The starting design is a helical minibinder of 68 residues that sits against the strands and neighbouring loops of the glycine cleavage system H protein from Limosilactobacillus.

Starting design: GMSMEEAAEKMLKKIRDPEVRAILEEVAELGYEGYSAEEIIEELQKKFPDMSRSAEVIVEKVLEEAQQ

Target sequence: MRELANPWHQEYQGRVVVLSLTTEAQRILGPVEYWDLPEVGAKVVSNQPLIVVMAKWRYTDLTLPVNGTVVARNPRAVGWAERGATDWILRIECN

In silico complex, binder last:
């Protein structure tokens, strides 16, 4: 099983990072069907496996690439993912 | 590998969503009672009719977890 060492593409908008899956992570996981994401307002730490994904090829948890506070979740990705929900997933205000 | 019950209980340690947790709890109970994956899906679709796709995906992932 290939490891998901760094699954996150990071795009900064000031102090907020917008997270999406890298192309490689999307290929390894396959189409995502379900996301269990931390709540808006939750404090996150980069070395904790705070995200659970159920995708076509993998069921796994993921760590986040930054420390901070969740400020938004893509509603199309939260829970049972819609087609097209593979763009942005979370917005985190970094510490 | 592990049983369907054990796999569902392992997944319950990570999942926060109460609707998915309710489904996983039912999967664990039915797995303990010896139901097949297909029978579990059928029972889930009766108990959670609004979550037919969810039941199939969840049971599929429980089976995959059990086989690791």
């Amino acid at each position: 099983m290939r490891e998901l060492a760094n699954p996150w593409h990071q795009e900064y908008q000031g102090r907020v990072v917008v997270l999406s899956l890298t192309t490689e992570a999307q290929r390894i996981l396959g189409p995502v069907e379900y996301w269990d994401l931390p709540e808006v307002g939750a404090k996150v730490v980069s070395n904790q496996p705070l995200i659970v994904v159920m995708a076509k090829w993998r069921y796994t948890d993921l760590t986040l690439p930054v420390n901070g506070t969740v400020v938004a979740r893509n509603p199309r990705a939260v829970g049972w993912a819609e087609r097209g929900a593979t763009d942005w997933i979370l917005r985190i205000e970094c510490n | 590998g592990m049983s369907m019950e054990e796999a569902a209980e392992k997944m319950l340690k990570k999942i926060r969503d109460p609707e998915v947790r309710a489904i996983l709890e039912e999967v664990a109970e039915l797995g303990y009672e010896g139901y097949s994956a297909e029978e579990i899906i059928e029972e889930l679709q009766k108990k959670f009719p609004d979550m037919s796709r969810s039941a199939e995906v969840i049971v599929e992932k429980v089976l995959e977890e059990a086989q690791q």

Every structure and outcome here is computed, so a variant's rank reflects a predicted interface and not a laboratory measurement.

From the binder's first helix, Met11 rests on target Tyr59 and Lys14 pairs with target Asp61. In the following loop, Ile15, Arg16 and Asp17 meet target Val52, Asp36 and Tyr34 respectively, while Val20 of the second helix touches target Tyr34 and Trp80. Along the fourth helix, Arg53 pairs with target Glu33, and Ser54, Val57 and Ile58 gather around target Trp80. Farther along that helix, Lys61 and Glu65 reach target Tyr59. Each variant edits the best design so far and is compared with it, and edits carry forward only when the variant ranks higher.

What happens with R16P, in the loop after the binder's first helix? The variant ranks far lower. Arg16 lies against target Asp36, forms a salt bridge with it, and makes hydrogen bonds involving its own backbone and that of target Asp36 and Leu50. With proline, the binder has no reliable predicted placement. Proline lacks both a positive charge and a backbone NH, and it restricts the loop's shape, so any of these could be responsible.

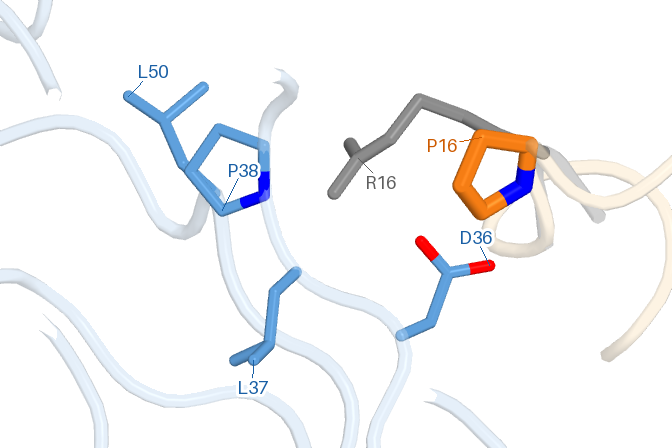
R16P is shown with the old side chain in gray, the new one in orange, and target Asp36, Leu37, Pro38 and Leu50 in blue. These views use one predicted model apiece and draw its polar contacts as dashes; only those that persist from model to model count as bonds in the text.

How does R16W fare at the same position? It underperforms badly in silico, and the model cannot settle on a complex. Tryptophan keeps the backbone NH and offers a broad surface for packing, but it cannot form arginine's salt bridge with target Asp36. This suggests that an ordinary backbone and a bulky side chain are not enough here.

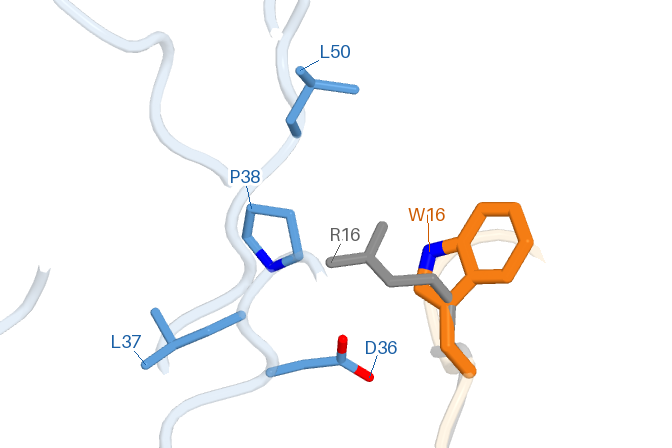
R16W is shown near target Asp36, Leu37, Pro38 and Leu50.

Where does M11W+R16D+R53W rank? Far lower than the best design so far. The edits replace the methionine resting on target Tyr59 and the arginines paired with target Asp36 and Glu33, leaving no dependable pose. Aspartate at binder position 16 would put a negative charge beside another, a plausible penalty, but its effect cannot be separated from that of the tryptophans.

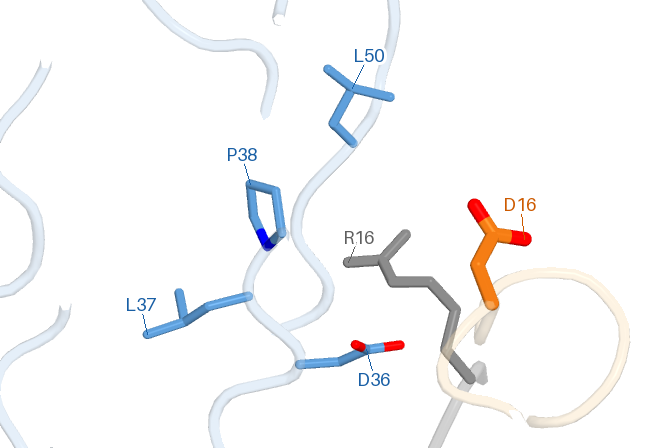
The R16D edit appears with target Asp36, Leu37, Pro38 and Leu50.

What does K14L+M51L do? It ranks much lower. Binder Lys14 forms a salt bridge with target Asp61, whereas Met51, in a binder loop, only grazes target Trp80. Where the leucines would sit is uncertain, as is the whole pose. Losing the charge pair seems the likelier cause, since it is the more substantial contact, though neither edit is tested alone.

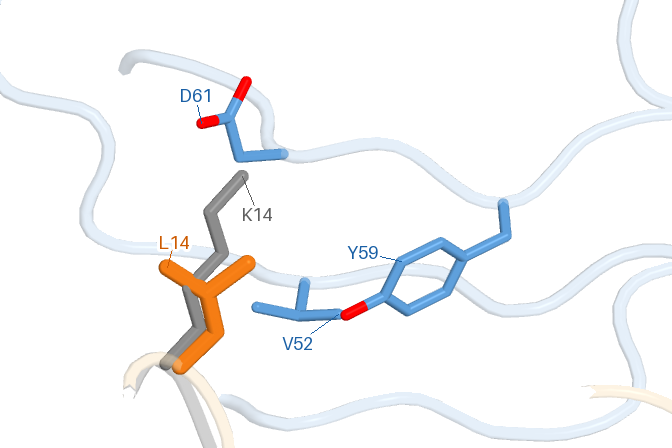
K14L is drawn beside target Val52, Tyr59 and Asp61.

How does K14W+R53N compare? This variant underperforms by a wide margin in silico. Lys14 on the binder's first helix and Arg53 on its fourth pair with target Asp61 and Glu33, and their neutral replacements yield no trustworthy complex. Tryptophan and asparagine can donate hydrogen bonds, but neither balances a carboxylate's charge, which may be what one or both sites need.

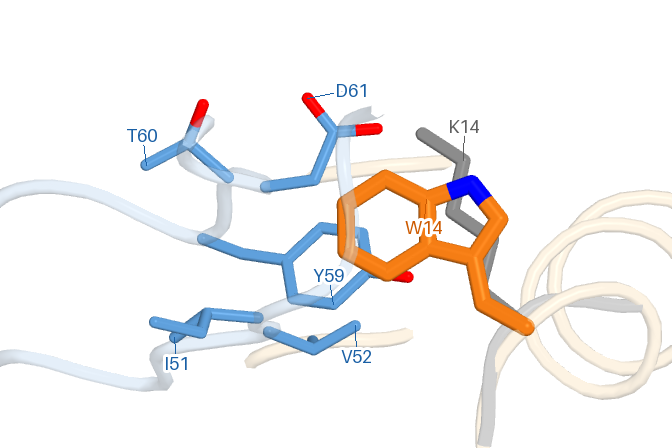
K14W is shown with target Ile51, Val52, Tyr59, Thr60 and Asp61.

What comes of I58W+K61W, both on the fourth helix? The ranking falls steeply. Binder Ile58 nestles against target Trp80, while binder Lys61 runs along target Met54 and Tyr59 and hydrogen bonds to the backbone of Ala55 and Lys56. The edited binder cannot be placed with confidence. Large, rigid rings may crowd this surface, or the loss of lysine's hydrogen bonds may be enough by itself.

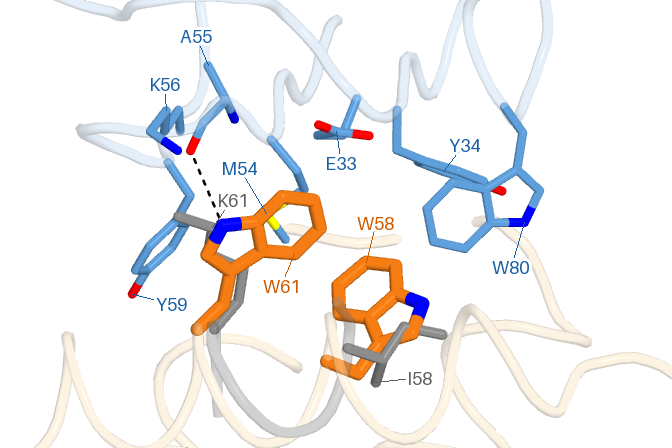
I58W and K61W appear among target residues including Met54, Ala55, Lys56, Tyr59 and Trp80.

How does K14M+R53N+E65M perform? It ranks far lower. The binder gives up the charges that pair with target Asp61 and Glu33, along with the glutamate lying against target Tyr59, and no convincing pose emerges. Methionine approximates lysine's length and flexibility without its charge, so the result is consistent with the salt bridges mattering, although it singles out none of the edits.

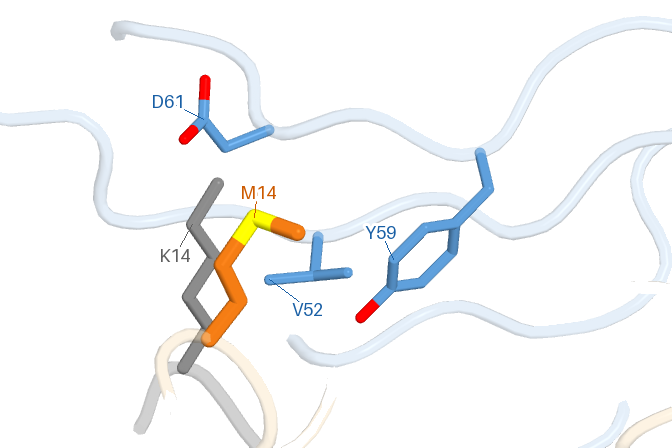
K14M is shown next to target Val52, Tyr59 and Asp61.

What is the effect of R16Y alone? It underperforms heavily in silico. Arginine's salt bridge to target Asp36 and hydrogen bond to the Leu50 backbone give way to an uncertain placement. Tyrosine has a hydroxyl that can hydrogen bond, but like proline and tryptophan it is neutral. Together these single edits suggest that the site favors arginine's long reach and positively charged tip.

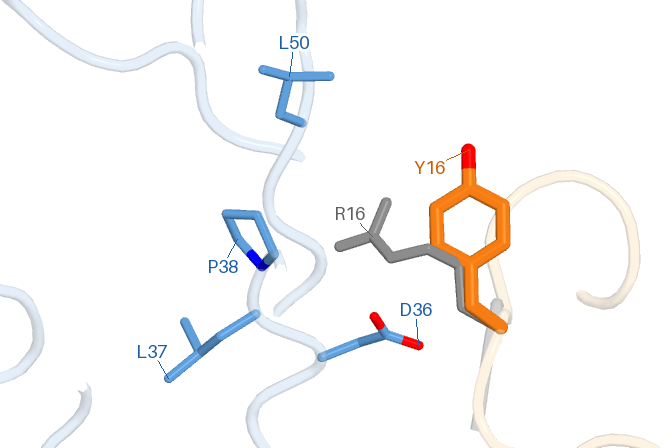
R16Y is drawn with target Asp36, Leu37, Pro38 and Leu50.

Where does V20M, on the second helix, land? It ranks about the same, so valine stays. Binder Val20 touches target Tyr34 and Trp80. Methionine keeps those contacts and extends to target Met54, while binder Ile15 gains a contact with target Asp36. This largely nonpolar patch appears to accept a longer, flexible side chain, but the added contact brings no clear predicted benefit.

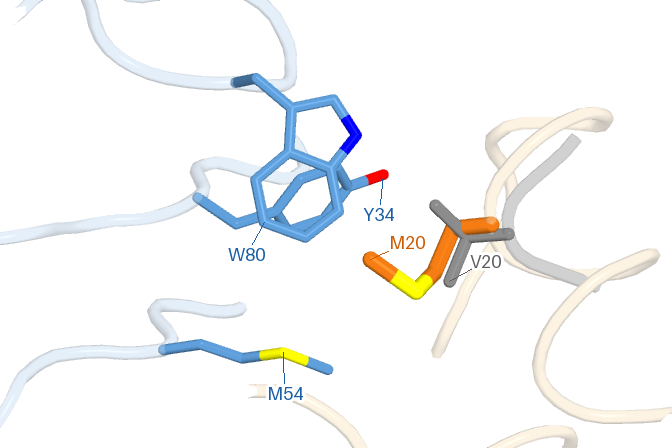
V20M is shown beside target Tyr34, Met54 and Trp80.

What follows from R16S+S54Y+L63I? The variant ranks much lower, with no well-defined complex. Serine is too short to copy the reach of binder Arg16 and has no charge to offer target Asp36. Tyrosine adds bulk where binder Ser54 meets target Trp80, and binder Leu63 has no consistent target contact to lose. Given the single edits at position 16, losing arginine could suffice, though the others may contribute.

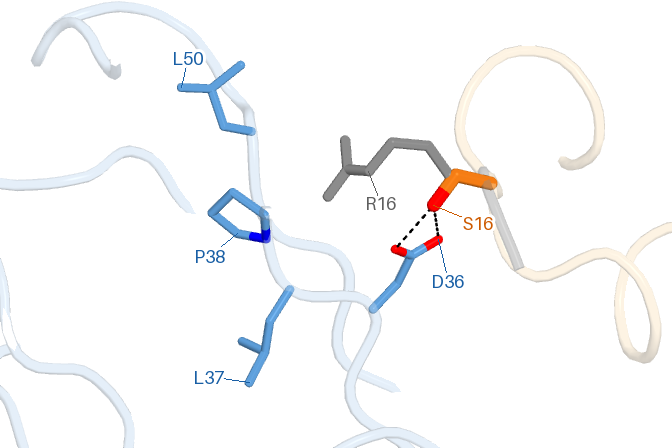
The R16S edit appears near target Asp36, Leu37, Pro38 and Leu50.

How does G1S+D50G fare? It ranks higher and becomes the best design so far, so both edits carry forward. Position 1 is the binder's amino terminus and position 50 lies in the loop before its fourth helix. Neither holds a steady contact with the target before or after, so the contacts do not explain the gain. Glycine might ease the loop's turn, or removing an acid might suit a target surface bearing acids of its own, but both ideas are conjecture.

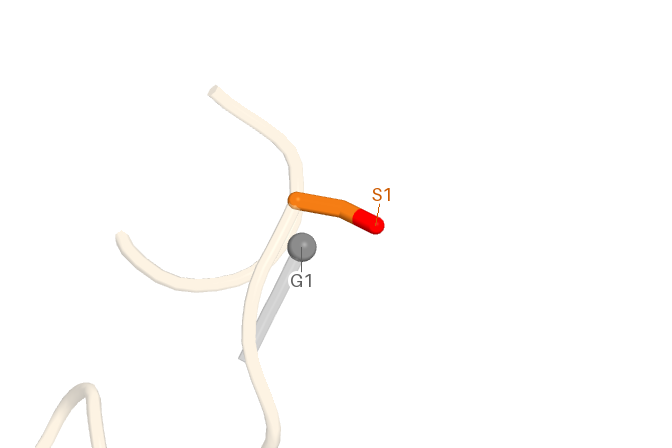
G1S is shown with no target residue near enough to draw.

What does R16A+D17E+R53Q do? It falls far below the best design so far. Alanine and glutamine remove the charges that pair with target Asp36 and Glu33. Binder Asp17 leans on and hydrogen bonds to target Tyr34 and has a backbone hydrogen bond to target Asp36; glutamate keeps its charge but carries it farther out. The resulting pose is unreliable, and with both arginines gone, little can be concluded about D17E itself.

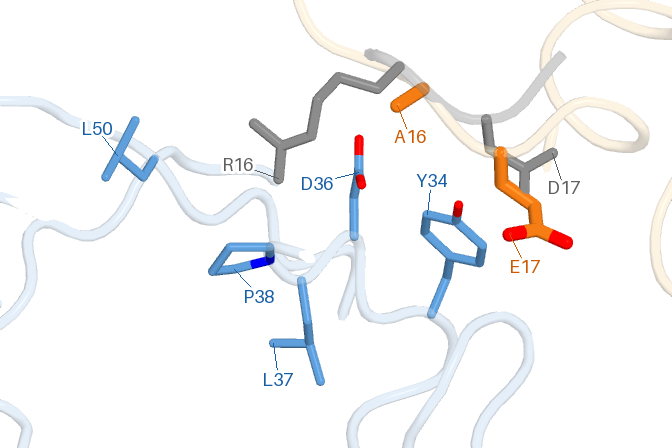
R16A and D17E are drawn with target Tyr34, Asp36, Leu37, Pro38 and Leu50.

Where does R16Y+S54R+E65W rank? Much lower, and the binder is modelled in a different pose. Its Tyr16 makes no lasting target contact, where arginine held target Asp36 and Leu50. Binder position 54 leaves target Trp80, and the new arginine lies against target Val52, Thr60 and Asp61, forming a salt bridge with that aspartate. Binder Trp65 only brushes target Tyr59, on which glutamate rested. A new salt bridge apparently does not make up for losing the original arrangement.

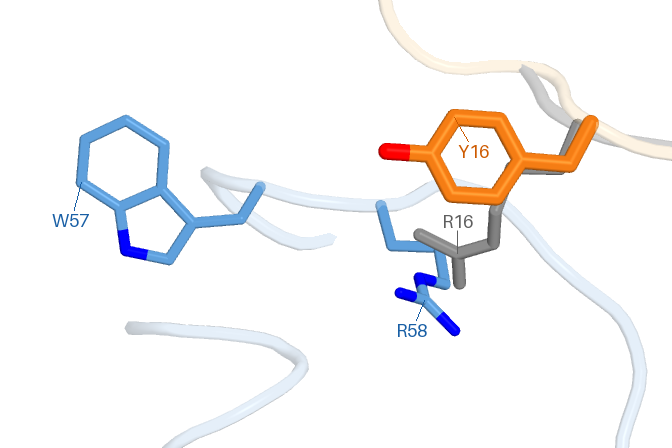
R16Y is shown with target Trp57 and Arg58.

How does E9K+V27I+M51K compare? It outperforms the best design so far in silico, and all three edits are kept. They lie in the binder's first helix, its second helix and the loop before its fourth, with no steady target contact before or after. Elsewhere, binder Arg53 gains hydrogen bonds to the backbone of target Glu33 and Ala81 and settles against target Trp80, while binder Asp17 loses its backbone hydrogen bond to target Asp36. The edits may seat the fourth helix better, or their added positive charge may complement the target's acids, but no one edit can take the credit.

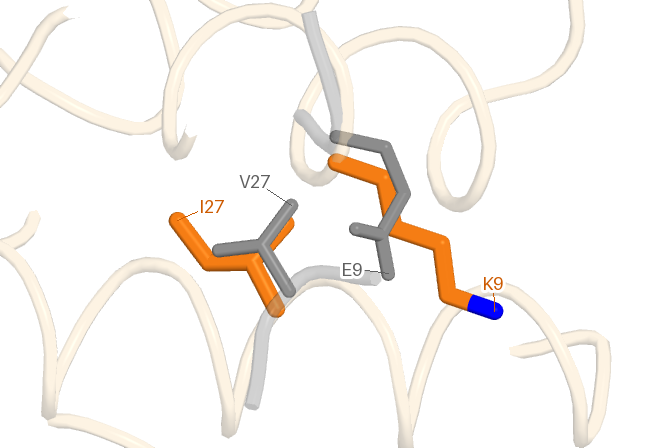
E9K and V27I are shown with no target residue close enough to appear.

What happens with K61M? It ranks far lower, and the binder's placement becomes uncertain. Binder Lys61 uses its hydrocarbon stem to lie along target Met54 and Tyr59, and it hydrogen bonds to the backbone of target Ala55 and Lys56. Methionine could imitate the stem but has no amino group to offer backbone carbonyls. The charged tip therefore seems important, which also fits the earlier variant containing K61W.

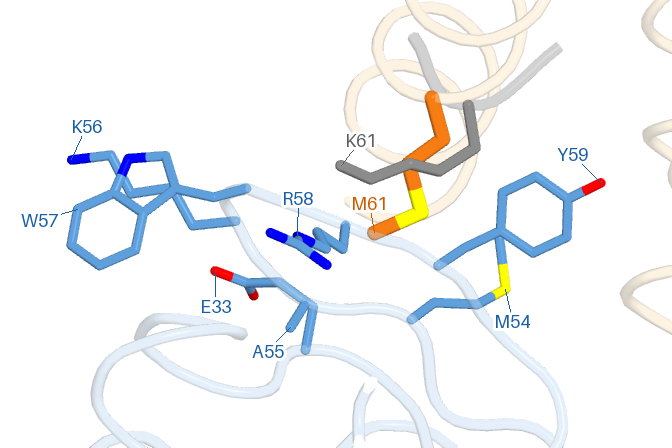
K61M appears among target residues including Met54, Ala55, Lys56 and Tyr59.

What is the result of L63V? The variant ranks higher, and the edit joins the best design so far. Neither leucine nor valine at this fourth-helix position is in regular contact with the target, so the contacts offer no explanation. A smaller hydrophobic side chain might adjust how the helix fits against the rest of the binder.

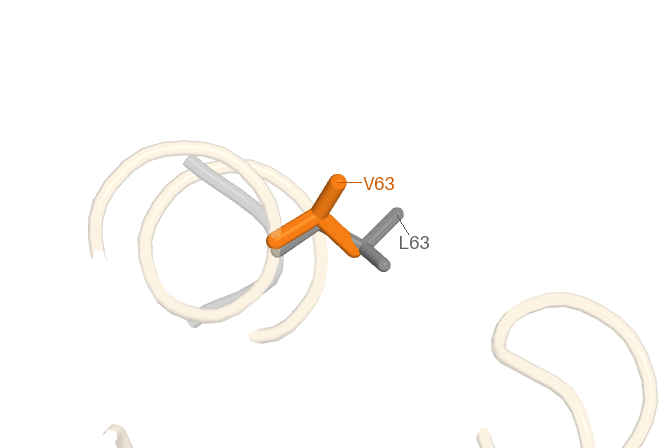
L63V is shown with no target residue within drawing range.

How does M4F+S54Y perform? It underperforms sharply in silico. Binder position 4, on the first helix, stays out of steady contact, and Tyr54 rests against target Trp80 as serine did. Its neighbour Arg53, however, loses its contact with target Trp80 and its hydrogen bonds to the backbone of target Glu33 and Ala81. At target Asp36, binder Arg16 regains close packing and binder Asp17 regains a backbone hydrogen bond. Tyrosine's ring plausibly displaces Arg53, although an indirect effect of M4F cannot be excluded.

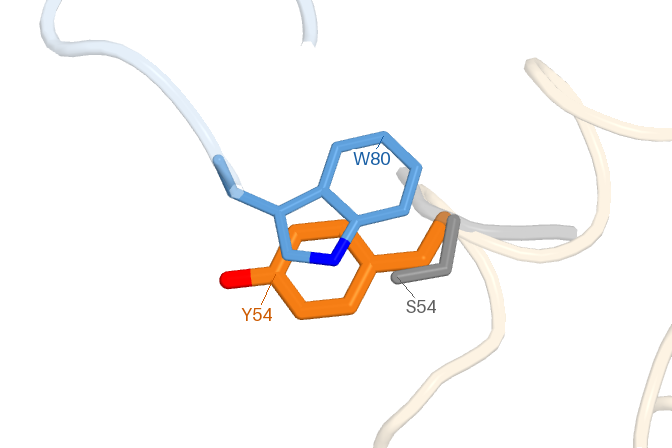
S54Y is drawn beside target Trp80.

Where does K14R+R16E land? Far lower in the ranking, without a credible pose. Arginine preserves the positive charge that binder Lys14 presents to target Asp61, whereas glutamate reverses the charge facing target Asp36. The reversal is the likelier cause, in keeping with the other replacements of binder Arg16, and whether K14R alone is tolerated remains open.

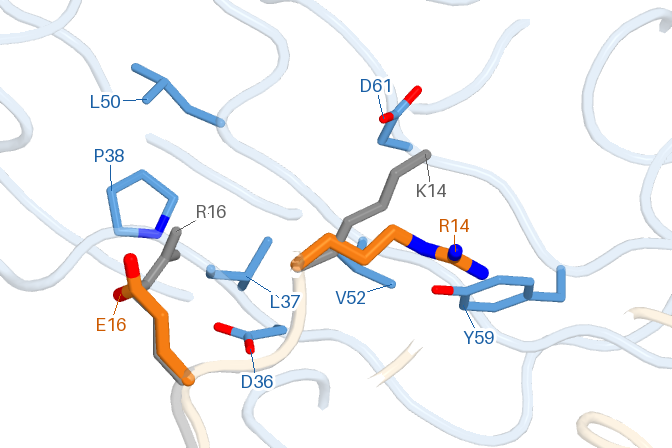
K14R and R16E appear with target residues including Asp36, Leu50, Val52, Tyr59 and Asp61.

What comes of M11L+R16Q+S54Y? It ranks much lower. The edits alter the residues meeting target Tyr59, Asp36 and Trp80, and the model finds no secure placement. Glutamine can donate hydrogen bonds, but it is shorter than arginine and cannot form a salt bridge. That loss probably matters, though tyrosine's bulk and leucine's branching may also play a part.

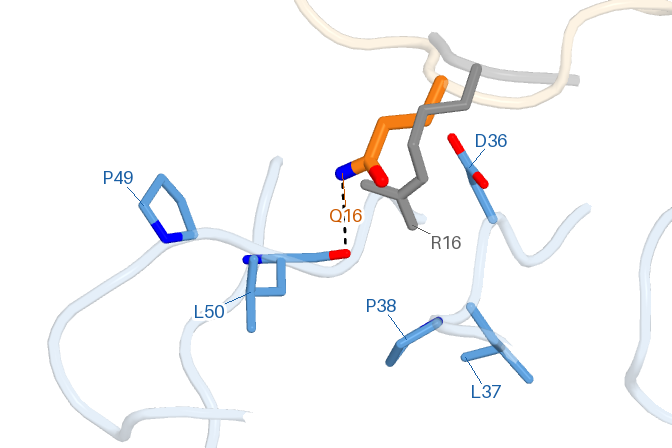
R16Q is shown with target Asp36, Leu37, Pro38, Pro49 and Leu50.

The best design overall carries G1S+E9K+V27I+D50G+M51K+L63V. It ranks far higher than the starting design, and its interface is predicted with confidence.

Final design: SMSMEEAAKKMLKKIRDPEVRAILEEIAELGYEGYSAEEIIEELQKKFPGKSRSAEVIVEKVVEEAQQ

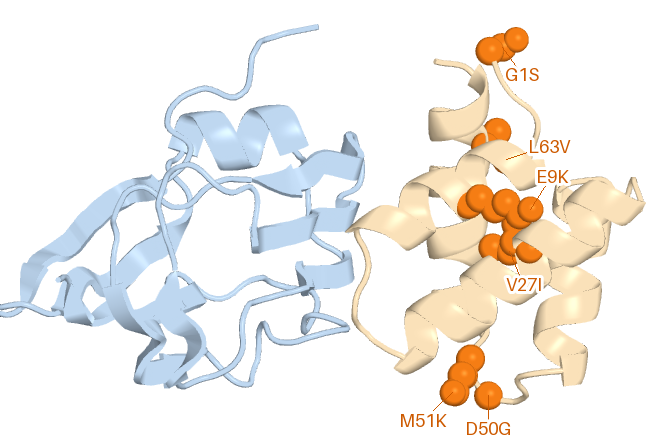
The whole final complex is shown with the target in pale blue, the binder in pale orange, and side chains that differ from the start as orange spheres.

Against this target, the predictions favor long, positively charged side chains around a nonpolar patch. Single edits make the strongest case for binder Arg16, which engages target Asp36 and the Leu50 backbone, and binder Lys61, which crosses target Met54 and Tyr59 to reach the backbone of Ala55 and Lys56. Binder Lys14 and Arg53, facing target Asp61 and Glu33, also appear worth keeping, though that evidence comes from combined edits.

In the modelled patch, binder Val57 and Ile58 cover target Met54 and Trp80, with the binder's small Ser54 alongside. Binder Met11 and Glu65 rest on target Tyr59, binder Ile15 meets target Val52, and binder Val20 and the hydrogen-bonding Asp17 meet target Tyr34. Position 20 takes valine or methionine about equally well.

The predictions disfavor neutral or acidic replacements for Arg16, loss of the charged tip at position 61 and, less certainly, bulky residues at positions 54 and 58. Every gain comes from edits at positions without steady target contact, so they favor preserving the interface side chains while adjusting the binder around them.